# A nanobody against CutA: side chains and backbone at the interface

The target was the divalent-cation tolerance protein CutA from a Planctomycetaceae bacterium.

Target sequence: MSNSPELVIAITTVDTAERAEELAAELIRRRLAACVQIDGPITSHYVWEGKAERSAEWRLSIKSTEARLEDLQRAAHDQHPYSLPQWIVIRPADASAAYAEWVEQAVRPDPGISP

The binder was a nanobody (VHH) of 126 residues.

Starting sequence: QVQLVESGGGLVQAGDSLRLSCAASGRISSNYAMAWFRQAPGKEREFVAAIRLIGGGTYYADSVRGRFTISKDNAKNTVNLRMNSLKSEDTAIYYCAAQRLRPRKPLGEPGNYDYWGQGTQVTVSS

Computed backbone of the complex, before any changes:
Amino acid sequence: MSNSPELVIAITTVDTAERAEELAAELIRRRLAACVQIDGPITSHYVWEGKAERSAEWRLSIKSTEARLEDLQRAAHDQHPYSLPQWIVIRPADASAAYAEWVEQAVRPDPGISP
Amino acid sequence: QVQLVESGGGLVQAGDSLRLSCAASGRISSNYAMAWFRQAPGKEREFVAAIRLIGGGTYYADSVRGRFTISKDNAKNTVNLRMNSLKSEDTAIYYCAAQRLRPRKPLGEPGNYDYWGQGTQVTVSS
């Protein structure tokens, strides 16, 4: 790990584009994410109770930092529509220094807002 | 197998606050979510709020966000709904419900819920 170990990518999915947009906007507004990329519709294939099923979802790729991760996870789950949300954290092996610095600055708590 | 019992309903005036409680008997494990739904006369049952018993994550319908708070009391094995700034539109029978946590199953869909309480009436007069 030669670059910022602070950068994280969190992955979750929701069932509509509208809910994806709402969640993304909230995380950005609260400075819990520097960027939220939304992919969708995507098709999820899985087996549930012995039957193959499929459903459409919207995936959120959330760029943030290790320092904000606990608050990010809490915020994302508090307004998540699913009973069991997907939550996977990816810690990149590397990132360009300028991008990692931008992410860190974008998620610093607002000085005028006390936690 | 599991019984849910609501309490705390009643008649109040617009602008008042009220607290509903849902007590669970039997084996509701932490891998469940509990929710409140409501049904006004002549209308379909609608989602109000839910809480996941593990982790405590919440979810609210837009119509109540900011006014209602769902919470859990692990010591008493209850889930509470604190309702502030009540409006006449909040008049309904309020039902407690529980569903097992499952990927891709919305908290707001009544068909995903395995257990239901009998309901408690909330009436908001102007």

Residues are numbered sequentially along each chain, without an antibody numbering scheme. The site on CutA comprised a helix end (H77 to Q79), the following loop (H80 to P85), and neighbouring strands bearing aromatic Y46 and W48 and acidic E53 and E57. The nanobody met it mainly through its CDR2 and CDR3 loops.

All structures and binding outcomes here were computed by a model, and none was measured in an assay. Each round mutated the reference, meaning the best design up to that point.

## The binder loops and their basic residues

Round 1 introduced R102E/K105R into CDR3. Binder R102 had rested against target W48, and both it and K105 had hydrogen-bonded to target S83 through their backbones. Carrying these mutations, the binder was predicted to attach more firmly, and it became the reference.

R105 now lay against target W48, hydrogen-bonded to Y46 and formed a salt bridge with E53. E102 left W48 but added a backbone bond to L84. Elsewhere, CDR2 gained bonds to target D78 and Q79, while binder R100 lost its salt bridge to target E49. Arginine's flat, charged tip suits aromatic rings bordered by acid, which may explain the gain, although neither mutation was tested alone.

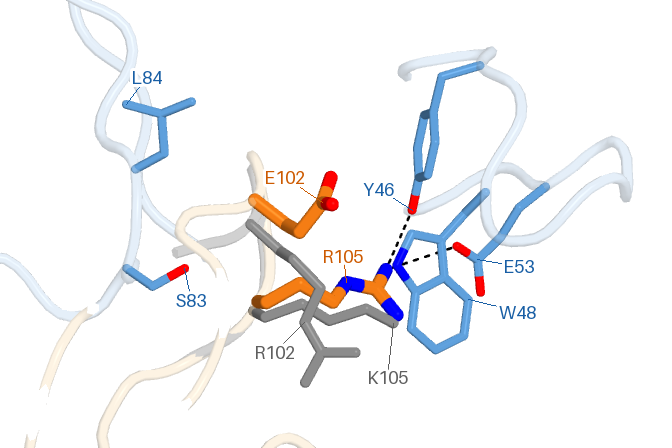
Binder R102E/K105R near target Y46, W48, E53, S83 and L84, with old side chains gray, new ones orange and target residues blue. Throughout, dashed lines are the polar contacts of just the one model drawn; the description keeps to bonds found in a majority of the models.

Round 2 tested R52L/R104K. Binder R52, in CDR2, had hydrogen-bonded to the backbone of target H77, H80, Y82 and S83 and touched P85. R104, in CDR3, had lain against target Y46, E57 and Y82. Per the model, the pair probably lowered affinity sharply, and the reference stood.

The variant could not be placed reliably on the target. Leucine cannot donate side-chain hydrogen bonds as arginine does, making R52L the likelier cause.

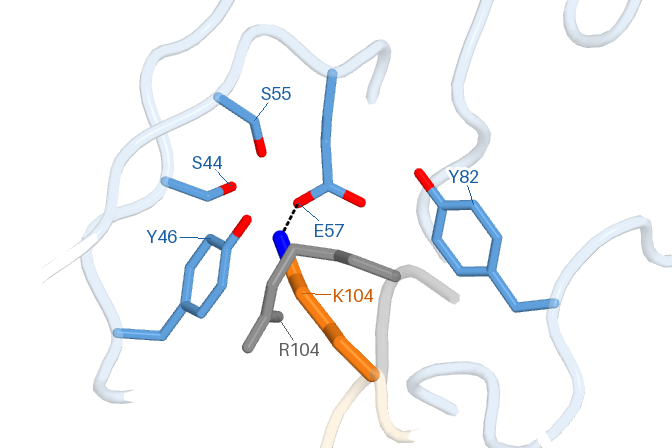
Binder R104K beside target S44, Y46, S55, E57 and Y82.

Round 3 brought L101M/G108A to CDR3. Binder L101 had touched target S83, while G108 had no consistent partner. In terms of predicted binding, this was an improvement, and both mutations were carried forward.

M101 reached target L84 as well as S83, perhaps because methionine is longer and more pliable than leucine. A108 still made no lasting contact, though replacing glycine might have steadied the loop.

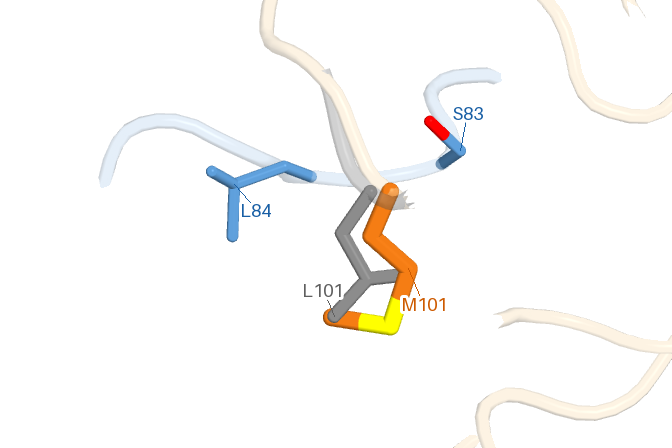
Binder L101M beside target S83 and L84.

## Around the target's H80 to P85 loop

Round 4 made Q99F/L107W in CDR3. Binder Q99 had touched target S83. L107 had fitted against P81, Y82 and S83, with a backbone bond to P81. With these mutations, the binder was expected to hold far less firmly, and neither was kept.

Both aromatic residues preserved their predecessors' contacts. However, binder R52 lost its bond to target H80, and M101 and E102 lost contact with L84. The added bulk may have nudged the neighbouring residues out of position.

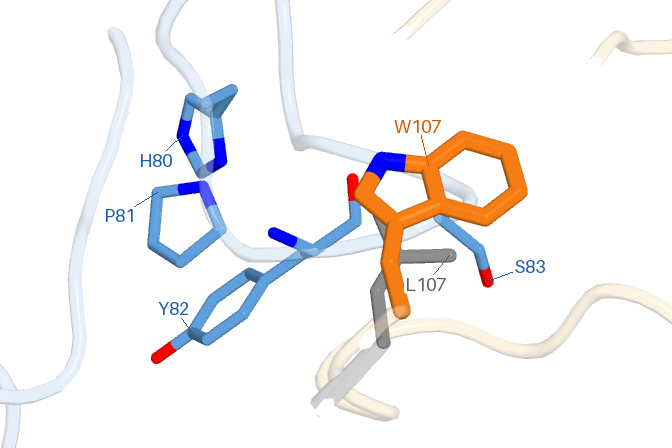
Binder L107W against target H80, P81, Y82 and S83.

Round 5 applied R52N/R104G. Binder R52 had bonded to the backbone of the target's helix end and loop, and R104 had touched Y46 and Y82 while forming a salt bridge with E57. The model indicated a probable large drop in affinity, so the reference was unchanged.

N52 reached only target S83, and G104 merely grazed E57, Y82 and L84. Binder Q99 lost S83, E102 lost its bond to L84, and D114 came close to the like-charged target E49. Asparagine was probably too short to span the backbone, and glycine had no side chain to cover the aromatic rings.

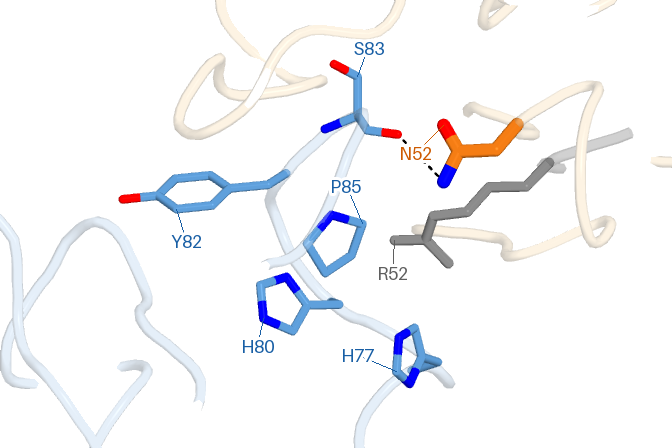
Binder R52N near target H77, H80, Y82, S83 and P85.

## The helix end and the P81 surface

Round 6 combined T58R in CDR2 with P106L in CDR3. Binder T58 had hydrogen-bonded to target D78 and the backbone of Q79, while P106 had only brushed D15, P81 and Y82. For computed binding, the pair was a step forward, and it became the reference.

L106 settled against target P81 and Y82. R58 bonded to D78 through its backbone, with no salt bridge. Several hydrogen bonds disappeared, including those from binder Y59 to target R19 and from binder Y60 to target Q79. Better nonpolar contact at position 106 plausibly outweighed these losses, though its contribution was not isolated.

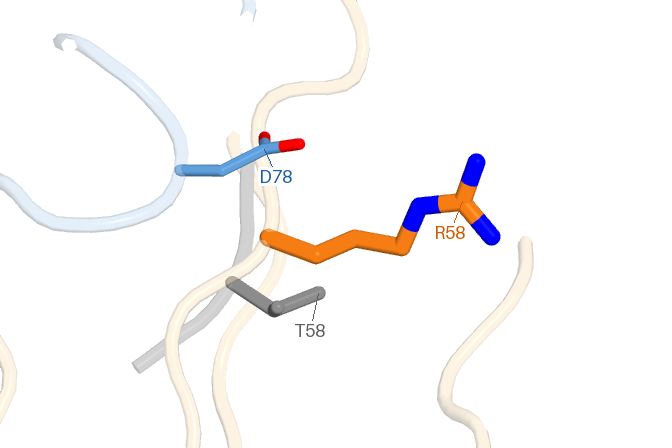
Binder T58R beside target D78.

Round 7 examined R58V/L107I. Binder R58 had made its backbone bond to target D78, and L107 had covered P81, Y82 and S83. Carrying this pair, the binder was predicted to attach about as firmly as before, and the reference was retained.

V58 kept the D78 bond, suggesting that arginine's charge mattered little there. I107 kept the backbone bond to P81 and the contact with S83, but no longer nestled against P81 and Y82. Any cost was small or offset by the other mutation.

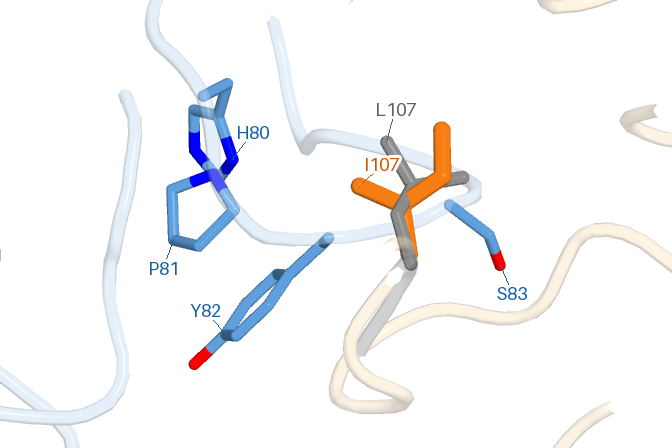
Binder L107I against target H80, P81, Y82 and S83.

## The aromatic and acidic strands

Round 8 introduced R52T/R105M. Binder R52 had held the target backbone between H77 and S83, while R105 had touched W48, paired with E53 and bonded to the S83 backbone. According to the model, affinity probably fell, and the mutations were dropped.

T52 touched only target S83 and made no hydrogen bonds to the target. M105 preserved the W48 contact and backbone bond but had no charge to offer E53. Binder E102 also lost its bond to L84. Either substitution could have accounted for the decline.

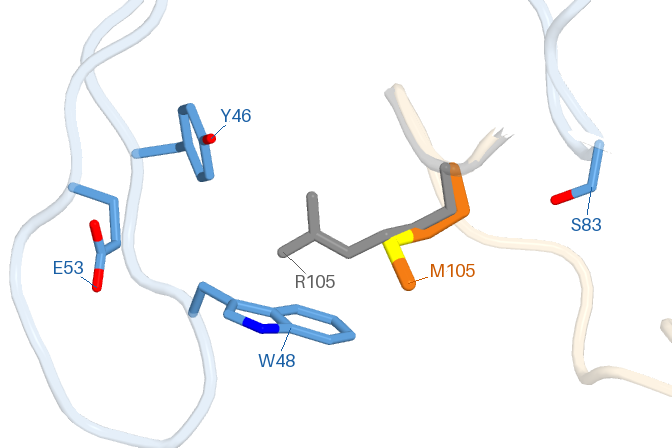
Binder R105M among target Y46, W48, E53 and S83.

Round 9 tested P103R/R105Y. Binder P103 had rested on target L84, and R105 had engaged W48, E53 and S83. In predicted binding, this was a long step backward from the reference, which stayed in place.

R103 hydrogen-bonded to target S44, touched Y46 and formed a salt bridge with E57, while binder R104 lost its own bridge to that residue. Y105 kept W48 and S83 but not E53, and E102's bond to L84 vanished. The new arginine thus seemed to compete with its neighbour, and removing proline may also have loosened CDR3.

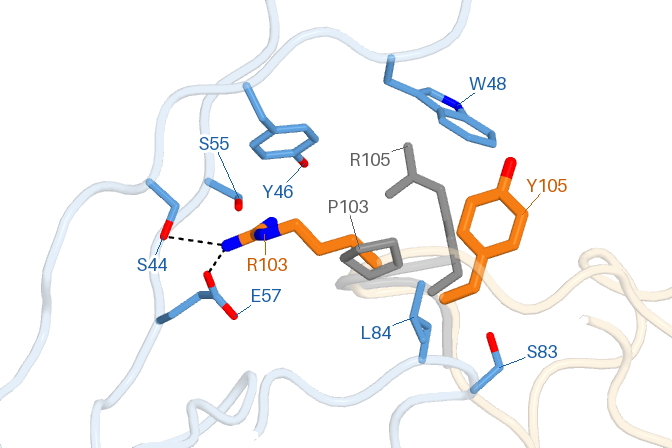
Binder P103R/R105Y near target S44, Y46, W48, S55, E57, S83 and L84.

Round 10 made E102G/R104K. Binder E102 had used its backbone to bond with target S83 and L84, and R104 had contacted Y46, Y82 and E57. The binder was modelled as attaching with roughly equal firmness, leaving the reference as it was.

G102 kept only the S83 bond. K104 lost the salt bridge but still touched Y46, E57 and Y82, adding contact with S55 and a bond to the A56 backbone. Binder P103 shifted from target L84 to Y46 and W48, and binder R100 also reached W48. These new contacts may have balanced the losses.

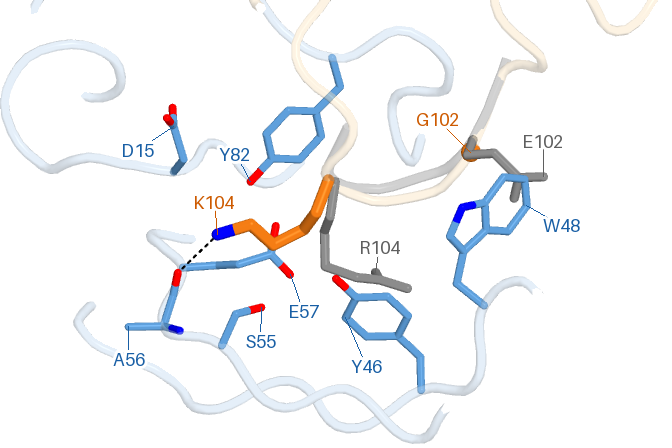
Binder E102G/R104K near target D15, Y46, W48, S55, A56, E57 and Y82.

Round 11 paired R52E with R104K. Binder R52 had donated hydrogen bonds to the target backbone, and R104 had lain across Y46, E57 and Y82. Per the model, the pair probably weakened affinity greatly, and it was discarded.

No dependable binding geometry emerged. Because R104K had been tolerated in round 10, albeit alongside E102G, suspicion fell on R52E. A carboxylate would be expected to repel the backbone carbonyl oxygens that arginine can bind.

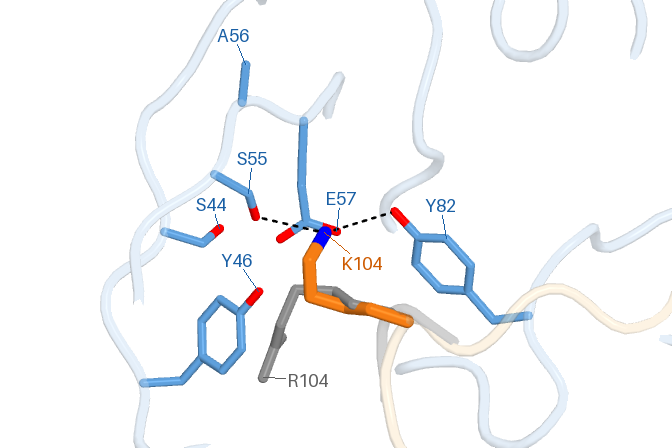
Binder R104K beside target S44, Y46, S55, A56, E57 and Y82.

## The two flanks of the target loop

Round 12 applied Q99A/M101W. Binder Q99 had touched target S83, and M101 had touched S83 and L84. For modelled binding, this was a major setback, and the reference held.

A99 made no persistent contact, while W101 kept both of methionine's partners. The contacts alone did not explain so large a loss. Removing glutamine or accommodating a rigid indole may have altered the shape of CDR3.

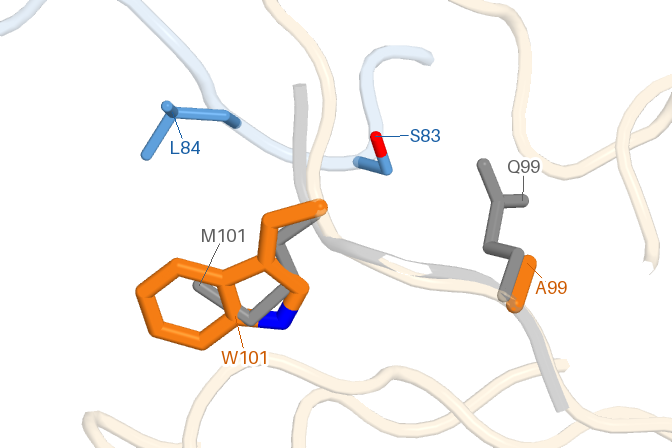
Binder Q99A/M101W beside target S83 and L84.

Round 13 examined Y59Q/L107H. Binder Y59, in CDR2, had lain against target Q79, H80 and P81, while L107 had covered P81, Y82 and S83. Carrying these mutations, the binder was predicted to attach much less firmly, and they were not adopted.

The model found no trustworthy placement. Both mutations put more polar side chains beside target P81, probably weakening the nonpolar contact around it, though their effects could not be separated.

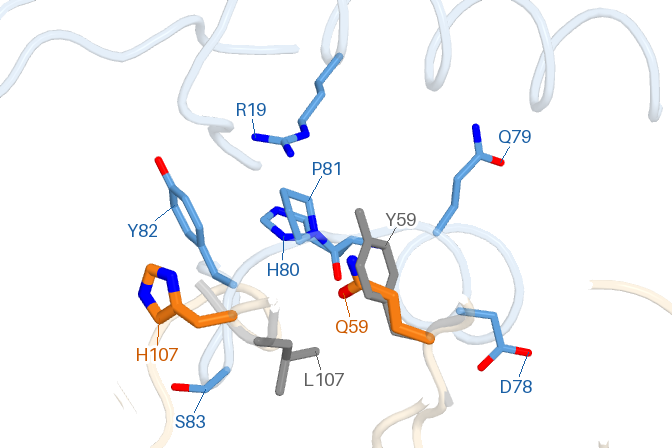
Binder Y59Q/L107H, laid onto the earlier design's pose, near target R19, D78, Q79, H80, P81, Y82 and S83.

Round 14 brought R58L/M101H. Binder R58 had bonded to target D78 through its backbone, and M101 had rested on S83 and L84. The model suggested that affinity probably decreased, so the reference remained.

L58 kept the D78 bond. H101 kept both contacts and even added a hydrogen bond to the S83 backbone, so lost contacts did not explain the result. Since valine had been tolerated at position 58, the stiffer, more polar histidine was the likelier cause.

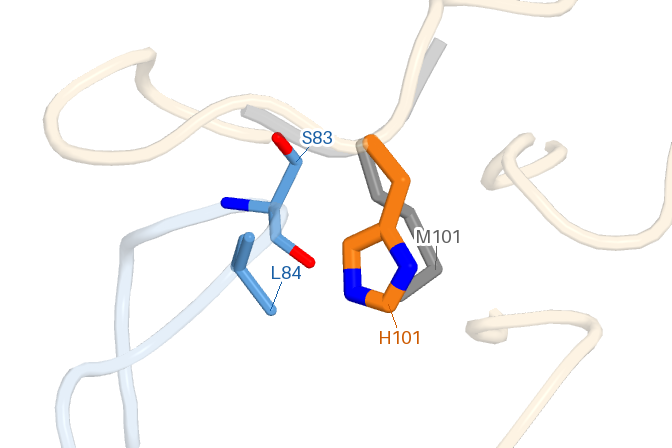
Binder M101H beside target S83 and L84.

Round 15 tested Y59W/E102G. Binder Y59 had covered target Q79, H80 and P81, and E102 had made backbone bonds to S83 and L84. In terms of predicted binding, this was neither a clear gain nor a clear loss, and the reference was kept.

W59 and G102 preserved those contacts. As in round 10, binder P103 moved from target L84 to Y46 and W48, R100 reached W48, and the salt bridge to E57 was lost. Position 59 apparently accepted another aromatic ring, and position 102 seemed to work mainly through its backbone.

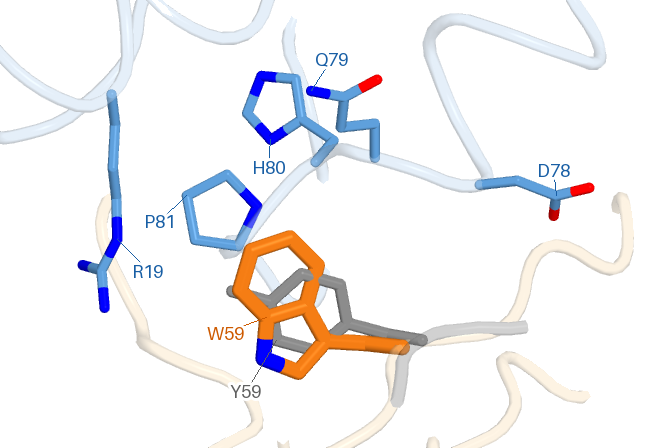
Binder Y59W near target R19, D78, Q79, H80 and P81.

## The whole interface

The best design came from round 6 and carried T58R/L101M/R102E/K105R/P106L/G108A. It was predicted to bind far better than the starting nanobody, with a confidently modelled interface.

Final sequence: QVQLVESGGGLVQAGDSLRLSCAASGRISSNYAMAWFRQAPGKEREFVAAIRLIGGGRYYADSVRGRFTISKDNAKNTVNLRMNSLKSEDTAIYYCAAQRMEPRRLLAEPGNYDYWGQGTQVTVSS

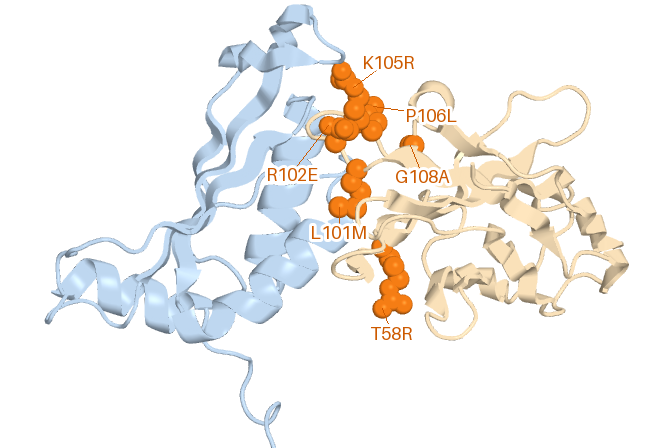
The final complex, with the target pale blue, the binder pale orange and side chains that differ from the start as orange spheres.

The predictions favored a binder that gripped the target's H77 to P85 stretch through backbone hydrogen bonds and nonpolar contact. Arginine at binder position 52 appeared central, since every variant replacing it fared worse, although each carried a second mutation. Around target P81 and Y82, the model favored an aromatic residue at binder position 59, leucine at 106, and leucine or isoleucine at 107. Beside target S83 and L84, it favored glutamine at 99, flexible methionine at 101 and proline at 103. On the strands, it favored arginine at 105 for target W48 and E53, and arginine or lysine at 104 for Y46 and E57.

Binder positions 58 and 102 bonded through their backbones and allowed more choice. The predictions argued against shortening R52 or reversing its charge, removing the charge at 105, and adding an arginine at 103 to compete for E57. They also disfavored designs with bulky rings at 99, 101 or 107, or with polar replacements on both sides of target P81.